# A nanobody against an ArnR1-like winged helix-turn-helix protein

The nanobody covers a patch of the ArnR1-like winged helix-turn-helix domain-containing protein where two helices meet short strands and loops. This surface mixes nonpolar side chains with many charged ones.

Target sequence: MDWDKYGFVSASKYRKKVVLALQKKPKTPKEIEEEVGYHLSHVSNTLGELSDEGIVRCLTEKRSKGRVYGLTKLGEEIAQQLVK

Starting nanobody: QVQLQESGGGLVQAGGSLRLSCAASGSISIIYSMGWYRQAPGKQRELLASIGIFGSTTYADSVKDRFTISRDNAKNTVYLQINSLKPEDTAVYYCNSIILDVGGKVGDYWGQGTQVTVSS

A model of the two together, with the target as the first chain:
Amino acid sequence: MDWDKYGFVSASKYRKKVVLALQKKPKTPKEIEEEVGYHLSHVSNTLGELSDEGIVRCLTEKRSKGRVYGLTKLGEEIAQQLVK
Amino acid sequence: QVQLQESGGGLVQAGGSLRLSCAASGSISIIYSMGWYRQAPGKQRELLASIGIFGSTTYADSVKDRFTISRDNAKNTVYLQINSLKPEDTAVYYCNSIILDVGGKVGDYWGQGTQVTVSS
Repeated sequence: MDWDKYGFVSASKYRKKVVLALQKKPKTPKEIEEEVGYHLSHVSNTLGELSDEGIVRCLTEKRSKGRVYGLTKLGEEIAQQLVK
Repeated sequence: QVQLQESGGGLVQAGGSLRLSCAASGSISIIYSMGWYRQAPGKQRELLASIGIFGSTTYADSVKDRFTISRDNAKNTVYLQINSLKPEDTAVYYCNSIILDVGGKVGDYWGQGTQVTVSS
């Protein structure tokens, strides 16, 4: 477990909610917005922060499809720790 | 098009074991999660076990320590090892999976089910 990355997620209600929203299945930013209730621009910025830290990644090819995000292995470990 | 196919069910004596398999096929990009449910006649379908993309597992308390879920990503297959079977384990067992297809769509897919019958 990367406790610095865990702390990065757990220190923000926005990052926590986005990570937990992706625990069940991959989602687009719009699907995350609908579940967590934050503005789409805030969801997108939060996904960017999480992606930069290796916690989430875009699972779809950018050239032909909308952006679907999922947890990385690190992201899944953090999500499991958050719900303990 | 994505399809799930269960196999490995059958008739078994109490105390016996079976290994159920569920193979995913079709235009698959990523198999995100896979799980097993069962439904006995007149009862609600219940979640037994699930396994995530990186191998984390969850089990229902009713089958904890008797059932083991595993996945083989190279074969797009999930397994359920069911040991120490009891007559109350008699049910149709269903595979479920959340899958990202090659078209970029996330879907919730189900198999047709495989019957497990445990005789006393």

Every complex here is a computer model, and every binding outcome is a prediction drawn from such models. Numbering runs sequentially along each chain, not by an antibody scheme. Each round mutates the running best, initially the starting nanobody, whose binding loops are CDR1, CDR2 and CDR3.

## Round 1

What follows from mutating tyrosine 32 to leucine, phenylalanine 54 to proline and leucine 100 to methionine? Tyr32, in CDR1, hydrogen-bonds to the target's Leu22 backbone and rests against Lys24, Lys25 and Pro26. Phe54, in CDR2, covers the target's Thr72, Lys73 and Glu76, while Leu100, in CDR3, meets its Leu59.

Computed binding goes down sharply, leaving no reliable pose. Losing both aromatic rings may be responsible, but the mutations cannot be separated.

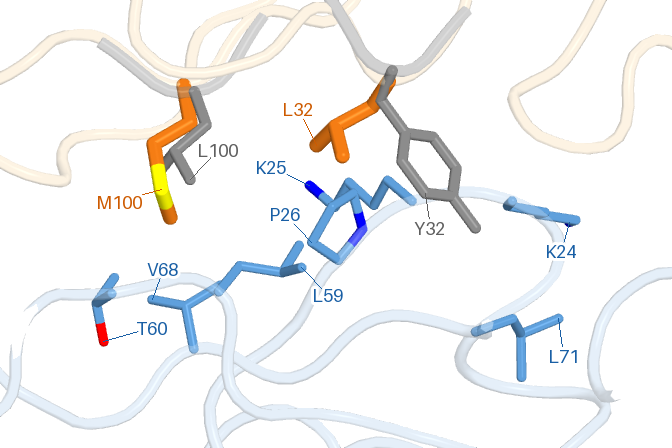
Tyrosine 32 to leucine and leucine 100 to methionine, overlaid on the earlier pose near Pro26 and Leu59, with old side chains gray, new ones orange and target residues blue. Throughout, dashed lines are the polar contacts of just the one model drawn; the text goes by what most predictions agree on, which may be fewer bonds.

## Round 2

Isoleucine 30, in CDR1, leans on the target's Leu59. How does mutating it to phenylalanine fare?

Predicted affinity decreases steeply, and the model cannot place the nanobody with confidence. The rigid ring may be too bulky here.

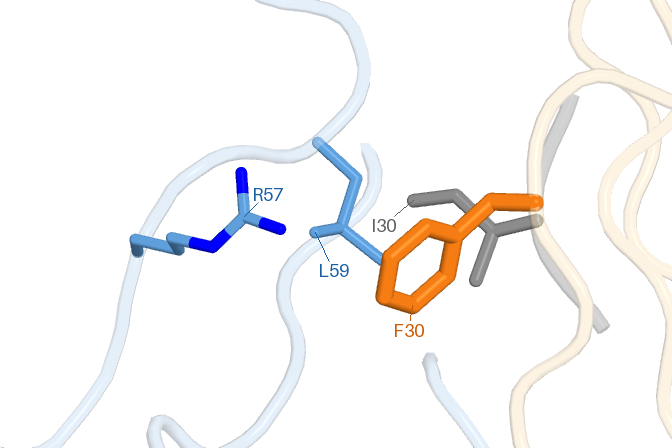
Isoleucine 30 to phenylalanine, near the target's Arg57 and Leu59.

## Round 3

Glycine 104, in CDR3, only grazes the target's Val68. What does mutating it to tyrosine do?

It is predicted to boost binding, and this design becomes the running best. Tyr104 lies against the target's Leu59, Thr60 and Arg63, while the nanobody's Leu100 also reaches target Pro26. The ring probably covers surface that glycine leaves bare in this pose.

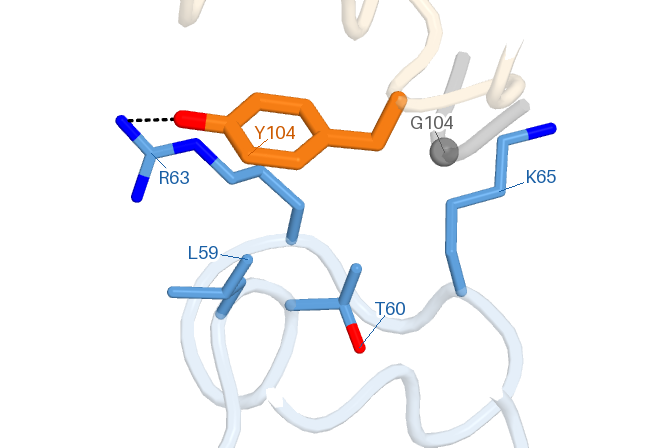
Glycine 104 to tyrosine, beside the target's Leu59, Thr60 and Arg63.

## Round 4

What about phenylalanine 54 to tyrosine? Phe54 sits on the target's Thr72, Lys73 and Glu76, with a backbone hydrogen bond to Glu76.

Computed binding holds about level, so the running best stays. Tyr54 makes the same contacts, suggesting that its hydroxyl adds little.

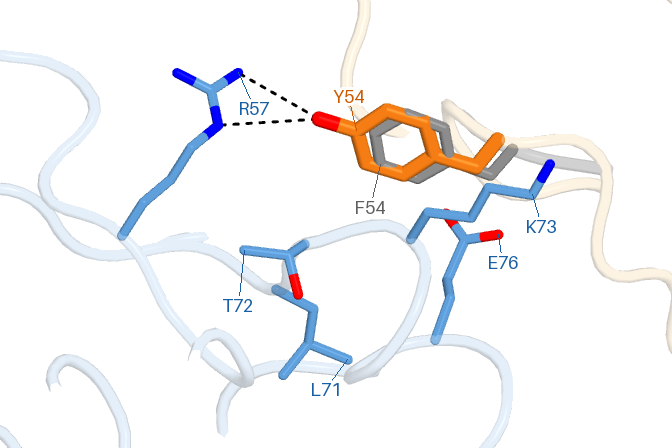
Phenylalanine 54 to tyrosine, by the target's Thr72, Lys73 and Glu76.

## Round 5

How does CDR3 respond to isoleucine 98 to leucine, isoleucine 99 to serine and glycine 103 to aspartate? Only Ile98 has a steady target partner, Lys25.

The combination is predicted to diminish binding greatly. Leu98 keeps that partner and Asp103 gains a backbone hydrogen bond to target Arg63, but the nanobody's Tyr32 loses target Leu22 and Lys25. An altered CDR3 shape may disturb the neighboring loops.

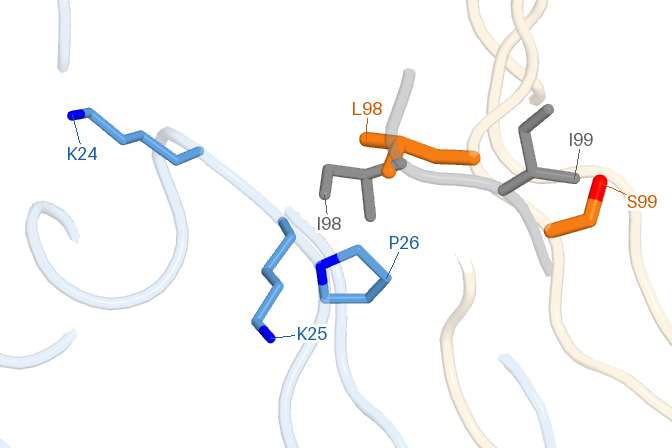
Isoleucine 98 to leucine and isoleucine 99 to serine, with the target's Lys24, Lys25 and Pro26.

## Round 6

What results from tyrosine 32 to valine, asparagine 96 to alanine and glycine 103 to leucine? Tyr32 now hydrogen-bonds to the target backbone at Leu22 and Leu71 and nestles among Lys24, Lys25, Pro26, Leu59 and Gly70. The other two lack steady contacts.

Predicted affinity decreases drastically, with no dependable pose. Valine lacks tyrosine's reach and hydroxyl, a plausible cause, though the other mutations may contribute.

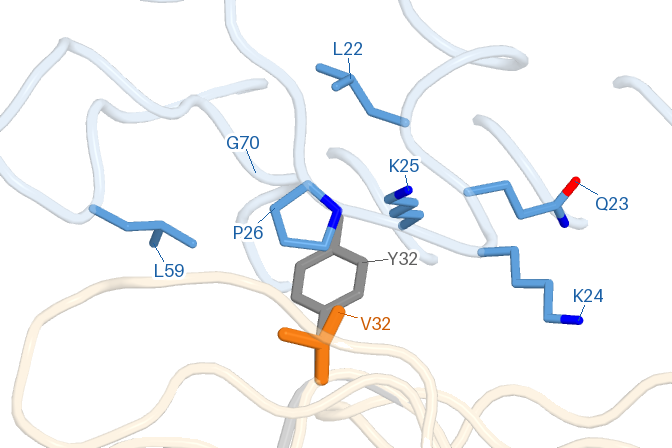
Tyrosine 32 to valine, overlaid on the earlier pose near the target's Leu22, Pro26 and Leu59.

## Round 7

What happens with isoleucine 30 to phenylalanine, tyrosine 32 to glutamine and glycine 103 to lysine? Ile30 touches the target's Leu59, Tyr32 occupies the site around its Pro26, and Gly103 has no steady partner.

Computed binding goes down a long way, and placement is uncertain. Phe30 does this alone, so little can be concluded about Gln32 or Lys103.

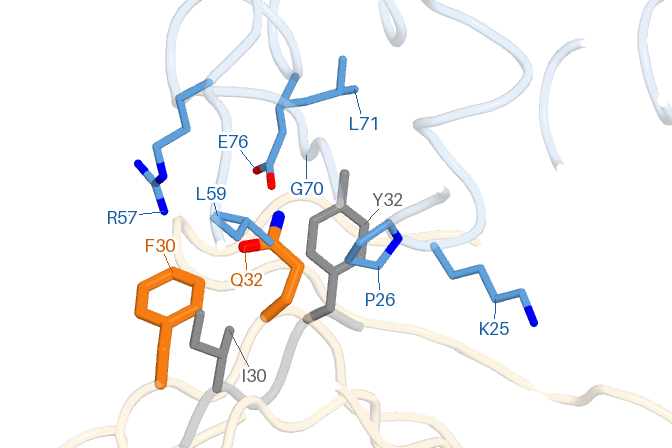
Tyrosine 32 to glutamine and isoleucine 30 to phenylalanine, near the target's Pro26, Arg57 and Leu59.

## Round 8

Where do tyrosine 32 to phenylalanine, phenylalanine 54 to asparagine and tyrosine 104 to leucine lead? The old rings contact the target around Pro26, Lys73 and Arg63, respectively.

Predicted affinity decreases heavily, and no convincing pose emerges. Phe32 has no hydroxyl to bond with the target backbone, and the other positions lose their rings. Any of these changes could matter.

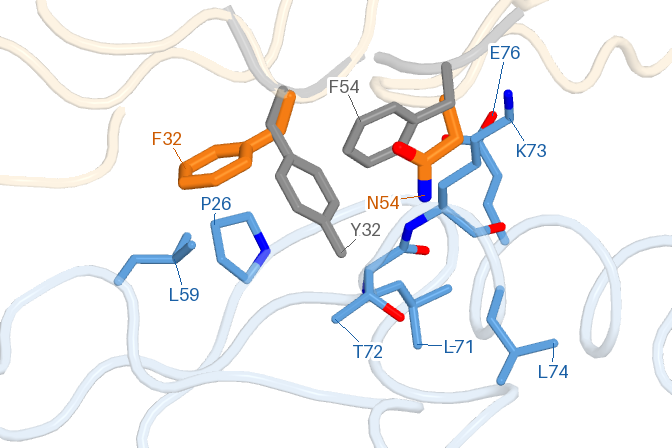
Tyrosine 32 to phenylalanine and phenylalanine 54 to asparagine, overlaid on the earlier pose near the target's Pro26, Leu71 and Lys73.

## Round 9

What is the effect of serine 33 to glutamine, glycine 52 to arginine and phenylalanine 54 to isoleucine? Ser33 hydrogen-bonds to the target's Lys24 backbone, Gly52 brushes its Glu76, and Phe54 covers Thr72, Lys73 and Glu76.

Together they are predicted to diminish binding severely, without a trustworthy pose. Crowding by arginine or loss of the flat ring could explain this.

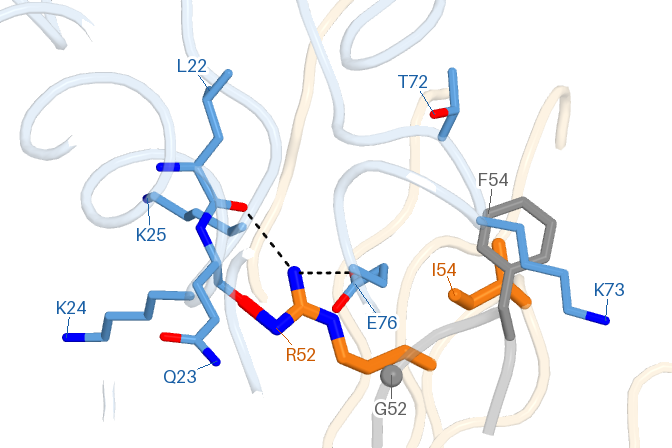
Phenylalanine 54 to isoleucine and glycine 52 to arginine, near the target's Lys24, Lys73 and Glu76.

## Round 10

How do serine 56 to threonine, tyrosine 104 to glutamate and valine 106 to tryptophan fare? Ser56 hydrogen-bonds with the target's Glu76 and Gln80, Tyr104 contacts its Leu59, Thr60 and Arg63, and Val106 meets its Pro26.

Computed binding goes down sharply, and the model settles on no clear arrangement. Tryptophan may overfill valine's space, though its effect is not isolated.

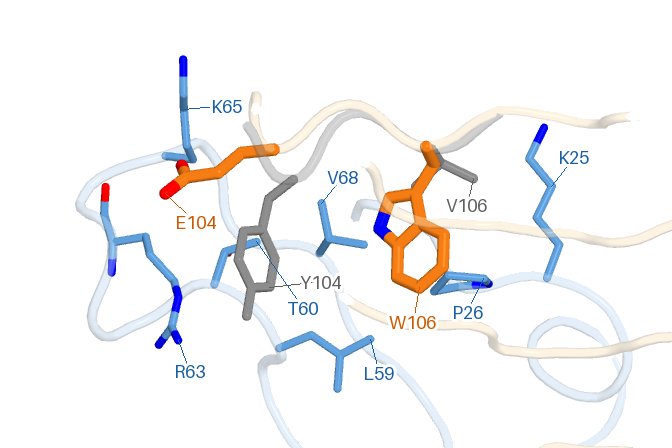
Tyrosine 104 to glutamate and valine 106 to tryptophan, overlaid on the earlier pose near the target's Pro26, Leu59 and Arg63.

## Round 11

Valine 106 rests on the target's Pro26. What does mutating it to alanine do?

Predicted affinity decreases greatly. Ala106 only skims target Lys25 and Pro26, and the nanobody's Ser56 loses its backbone hydrogen bond to target Glu76. This pose seems to depend on valine's nonpolar bulk.

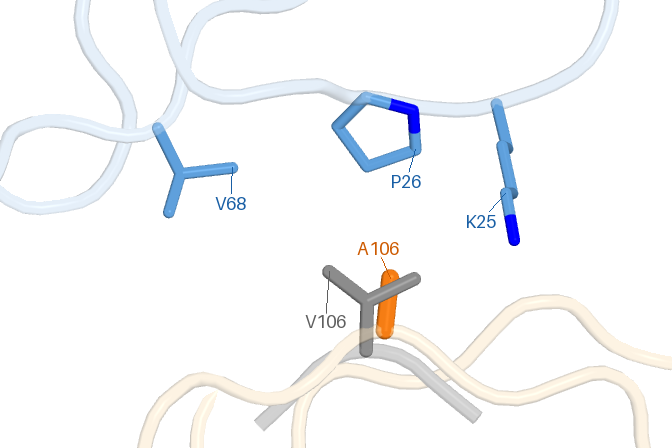
Valine 106 to alanine, with the target's Lys25, Pro26 and Val68.

## Round 12

Leucine 100 touches the target's Pro26 and Leu59. What follows from mutating it to isoleucine?

Computed binding goes down steeply. The pose shifts, Ile100 trades target Pro26 for Val68, and the nanobody's Tyr32 loses target Leu22, Lys25 and Gly70. Isoleucine is the same size but branches nearer the backbone, so shape probably matters.

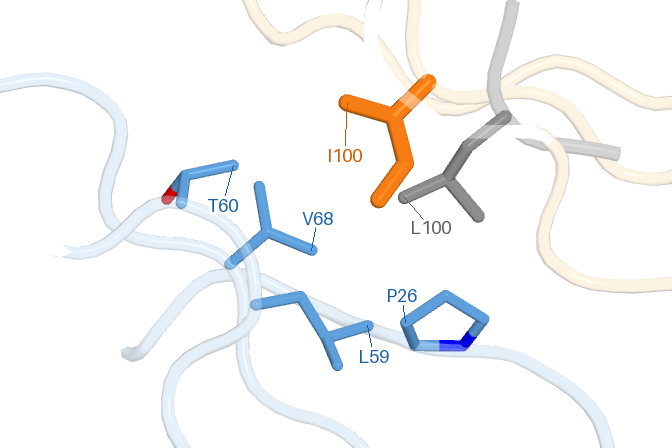
Leucine 100 to isoleucine, among the target's Pro26, Leu59 and Val68.

## Round 13

Serine 33 hydrogen-bonds to the target's Lys24 backbone. How does mutating it to arginine turn out?

Predicted affinity is essentially unchanged, and the mutation is not kept. Arg33 forms a salt bridge with target Glu76, but hydrogen bonds from the nanobody's Tyr32 to target Leu22 and from its Ile53 to Glu76 disappear. Gains and losses appear to cancel.

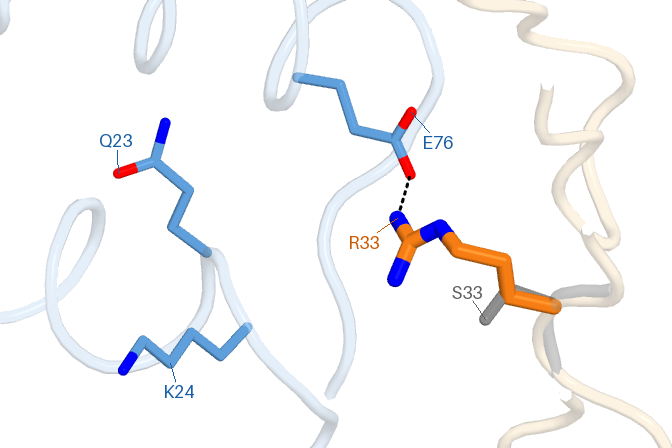
Serine 33 to arginine, with the old nanobody overlaid on the new pose near the target's Lys24 and Glu76.

## Round 14

What comes of phenylalanine 54 to tyrosine, threonine 58 to tyrosine and valine 102 to glutamate? Phe54 covers the target's Thr72, Lys73 and Glu76, while Thr58 in CDR2 and Val102 in CDR3 have no steady contacts.

Computed binding goes up substantially, giving a new running best. Tyr54 keeps its contacts, Tyr58 lies against target Gln23 and Lys24, and Glu102 forms a salt bridge with target Arg57. The pose shifts, bringing the nanobody's Leu47 and Ser50 to target Lys24 and taking Ile30 off target Leu59. Since Tyr54 alone changes little, the added ring, the charge pair or both probably drive the gain.

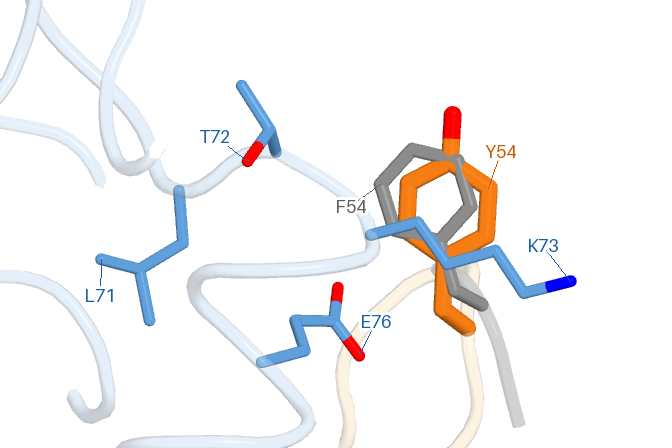
Phenylalanine 54 to tyrosine, with the target's Leu71, Thr72, Lys73 and Glu76.

## Round 15

What about tyrosine 54 to phenylalanine, tyrosine 58 to threonine and aspartate 108 to glutamate? Tyr54 covers the target's Thr72, Lys73 and Glu76, Tyr58 contacts its Gln23 and Lys24, and Asp108, in CDR3, forms a salt bridge with its Lys25.

These mutations are predicted to diminish binding markedly. Phe54 keeps its contacts, but Thr58 and Glu108 make no steady ones, and the nanobody's Leu47 and Ser50 disengage as the pose shifts. The lost ring and lost salt bridge are both plausible causes.

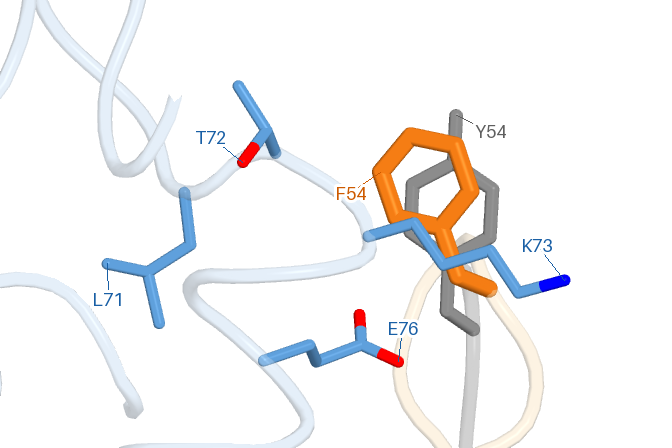
Tyrosine 54 to phenylalanine, beside the target's Thr72, Lys73 and Glu76.

## Round 16

What happens with tyrosine 104 to glycine, lysine 105 to glycine and valine 106 to alanine? Tyr104 now rests on the target's Lys62, Lys105 grazes its Thr60, and Val106 meets its Leu59 and Val68.

Computed binding barely moves, so the running best stands. Gly104 makes a backbone hydrogen bond with target Glu61, while Gly105 and Ala106 touch only lightly. The contacts gained in round 14 may make these side chains less important than before.

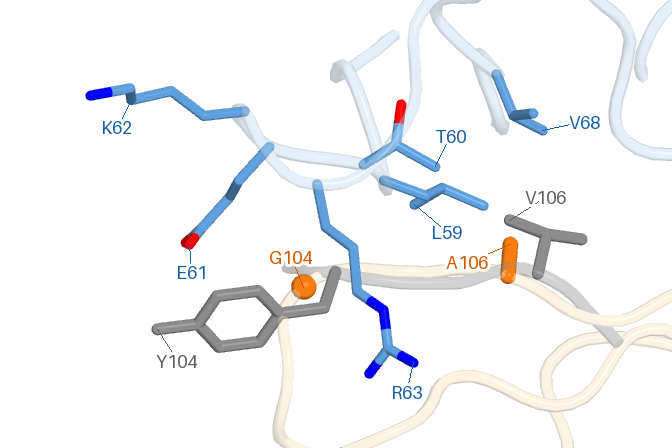
Tyrosine 104 to glycine and valine 106 to alanine, near the target's Leu59, Glu61, Lys62 and Val68.

## Round 17

Isoleucine 98 lies against the target's Lys25 and Pro26. What does mutating it to leucine do?

Predicted affinity stays about the same, and the mutation is dropped. Leu98 keeps only Pro26. The nanobody's Asn96 and Ser56 gain hydrogen bonds to target Lys25 and Gln80, perhaps offsetting those lost by its Tyr32 and Ser50.

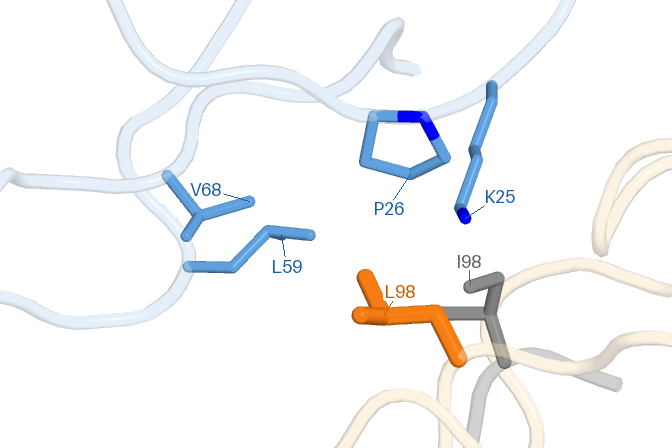
Isoleucine 98 to leucine, near the target's Lys25 and Pro26.

## The overall best

The round 14 design carries Tyr54, Tyr58, Glu102 and Tyr104. Its modeled interface is confident, and its predicted binding far exceeds that of the start.

Final nanobody: QVQLQESGGGLVQAGGSLRLSCAASGSISIIYSMGWYRQAPGKQRELLASIGIYGSTYYADSVKDRFTISRDNAKNTVYLQINSLKPEDTAVYYCNSIILDEGYKVGDYWGQGTQVTVSS

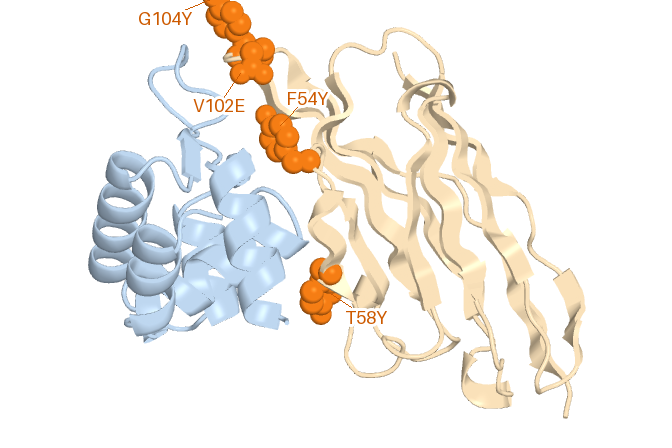
The whole final complex, with the target pale blue, the nanobody pale orange and side chains that differ from the start as orange spheres.

## What this target wants

The predictions favor aromatic rings at three nanobody positions. Tyr32 lies against target Pro26, Leu59 and Gly70 and hydrogen-bonds to the Leu71 backbone. Either phenylalanine or tyrosine at 54 covers target Thr72, Lys73 and Glu76, and Tyr58 covers target Gln23 and Lys24. Around them, CDR2 supplies hydrogen bonds to target Gln23, Lys24, Glu76 and Gln80.

In CDR3, the models favor isoleucine or leucine at 98, leucine at 100, and the acidic Glu102 and Asp108 facing target Arg57 and Lys25. Tyr104 and Val106 help in the earlier pose but seem dispensable in the final one.

The predictions argue against phenylalanine at 30, isoleucine at 100 and, in the earlier pose, alanine at 106. Replacing Tyr32 or removing the ring at 54 also looks risky, although that evidence, like the support for Tyr58, Glu102 and Asp108, comes only from combined mutations.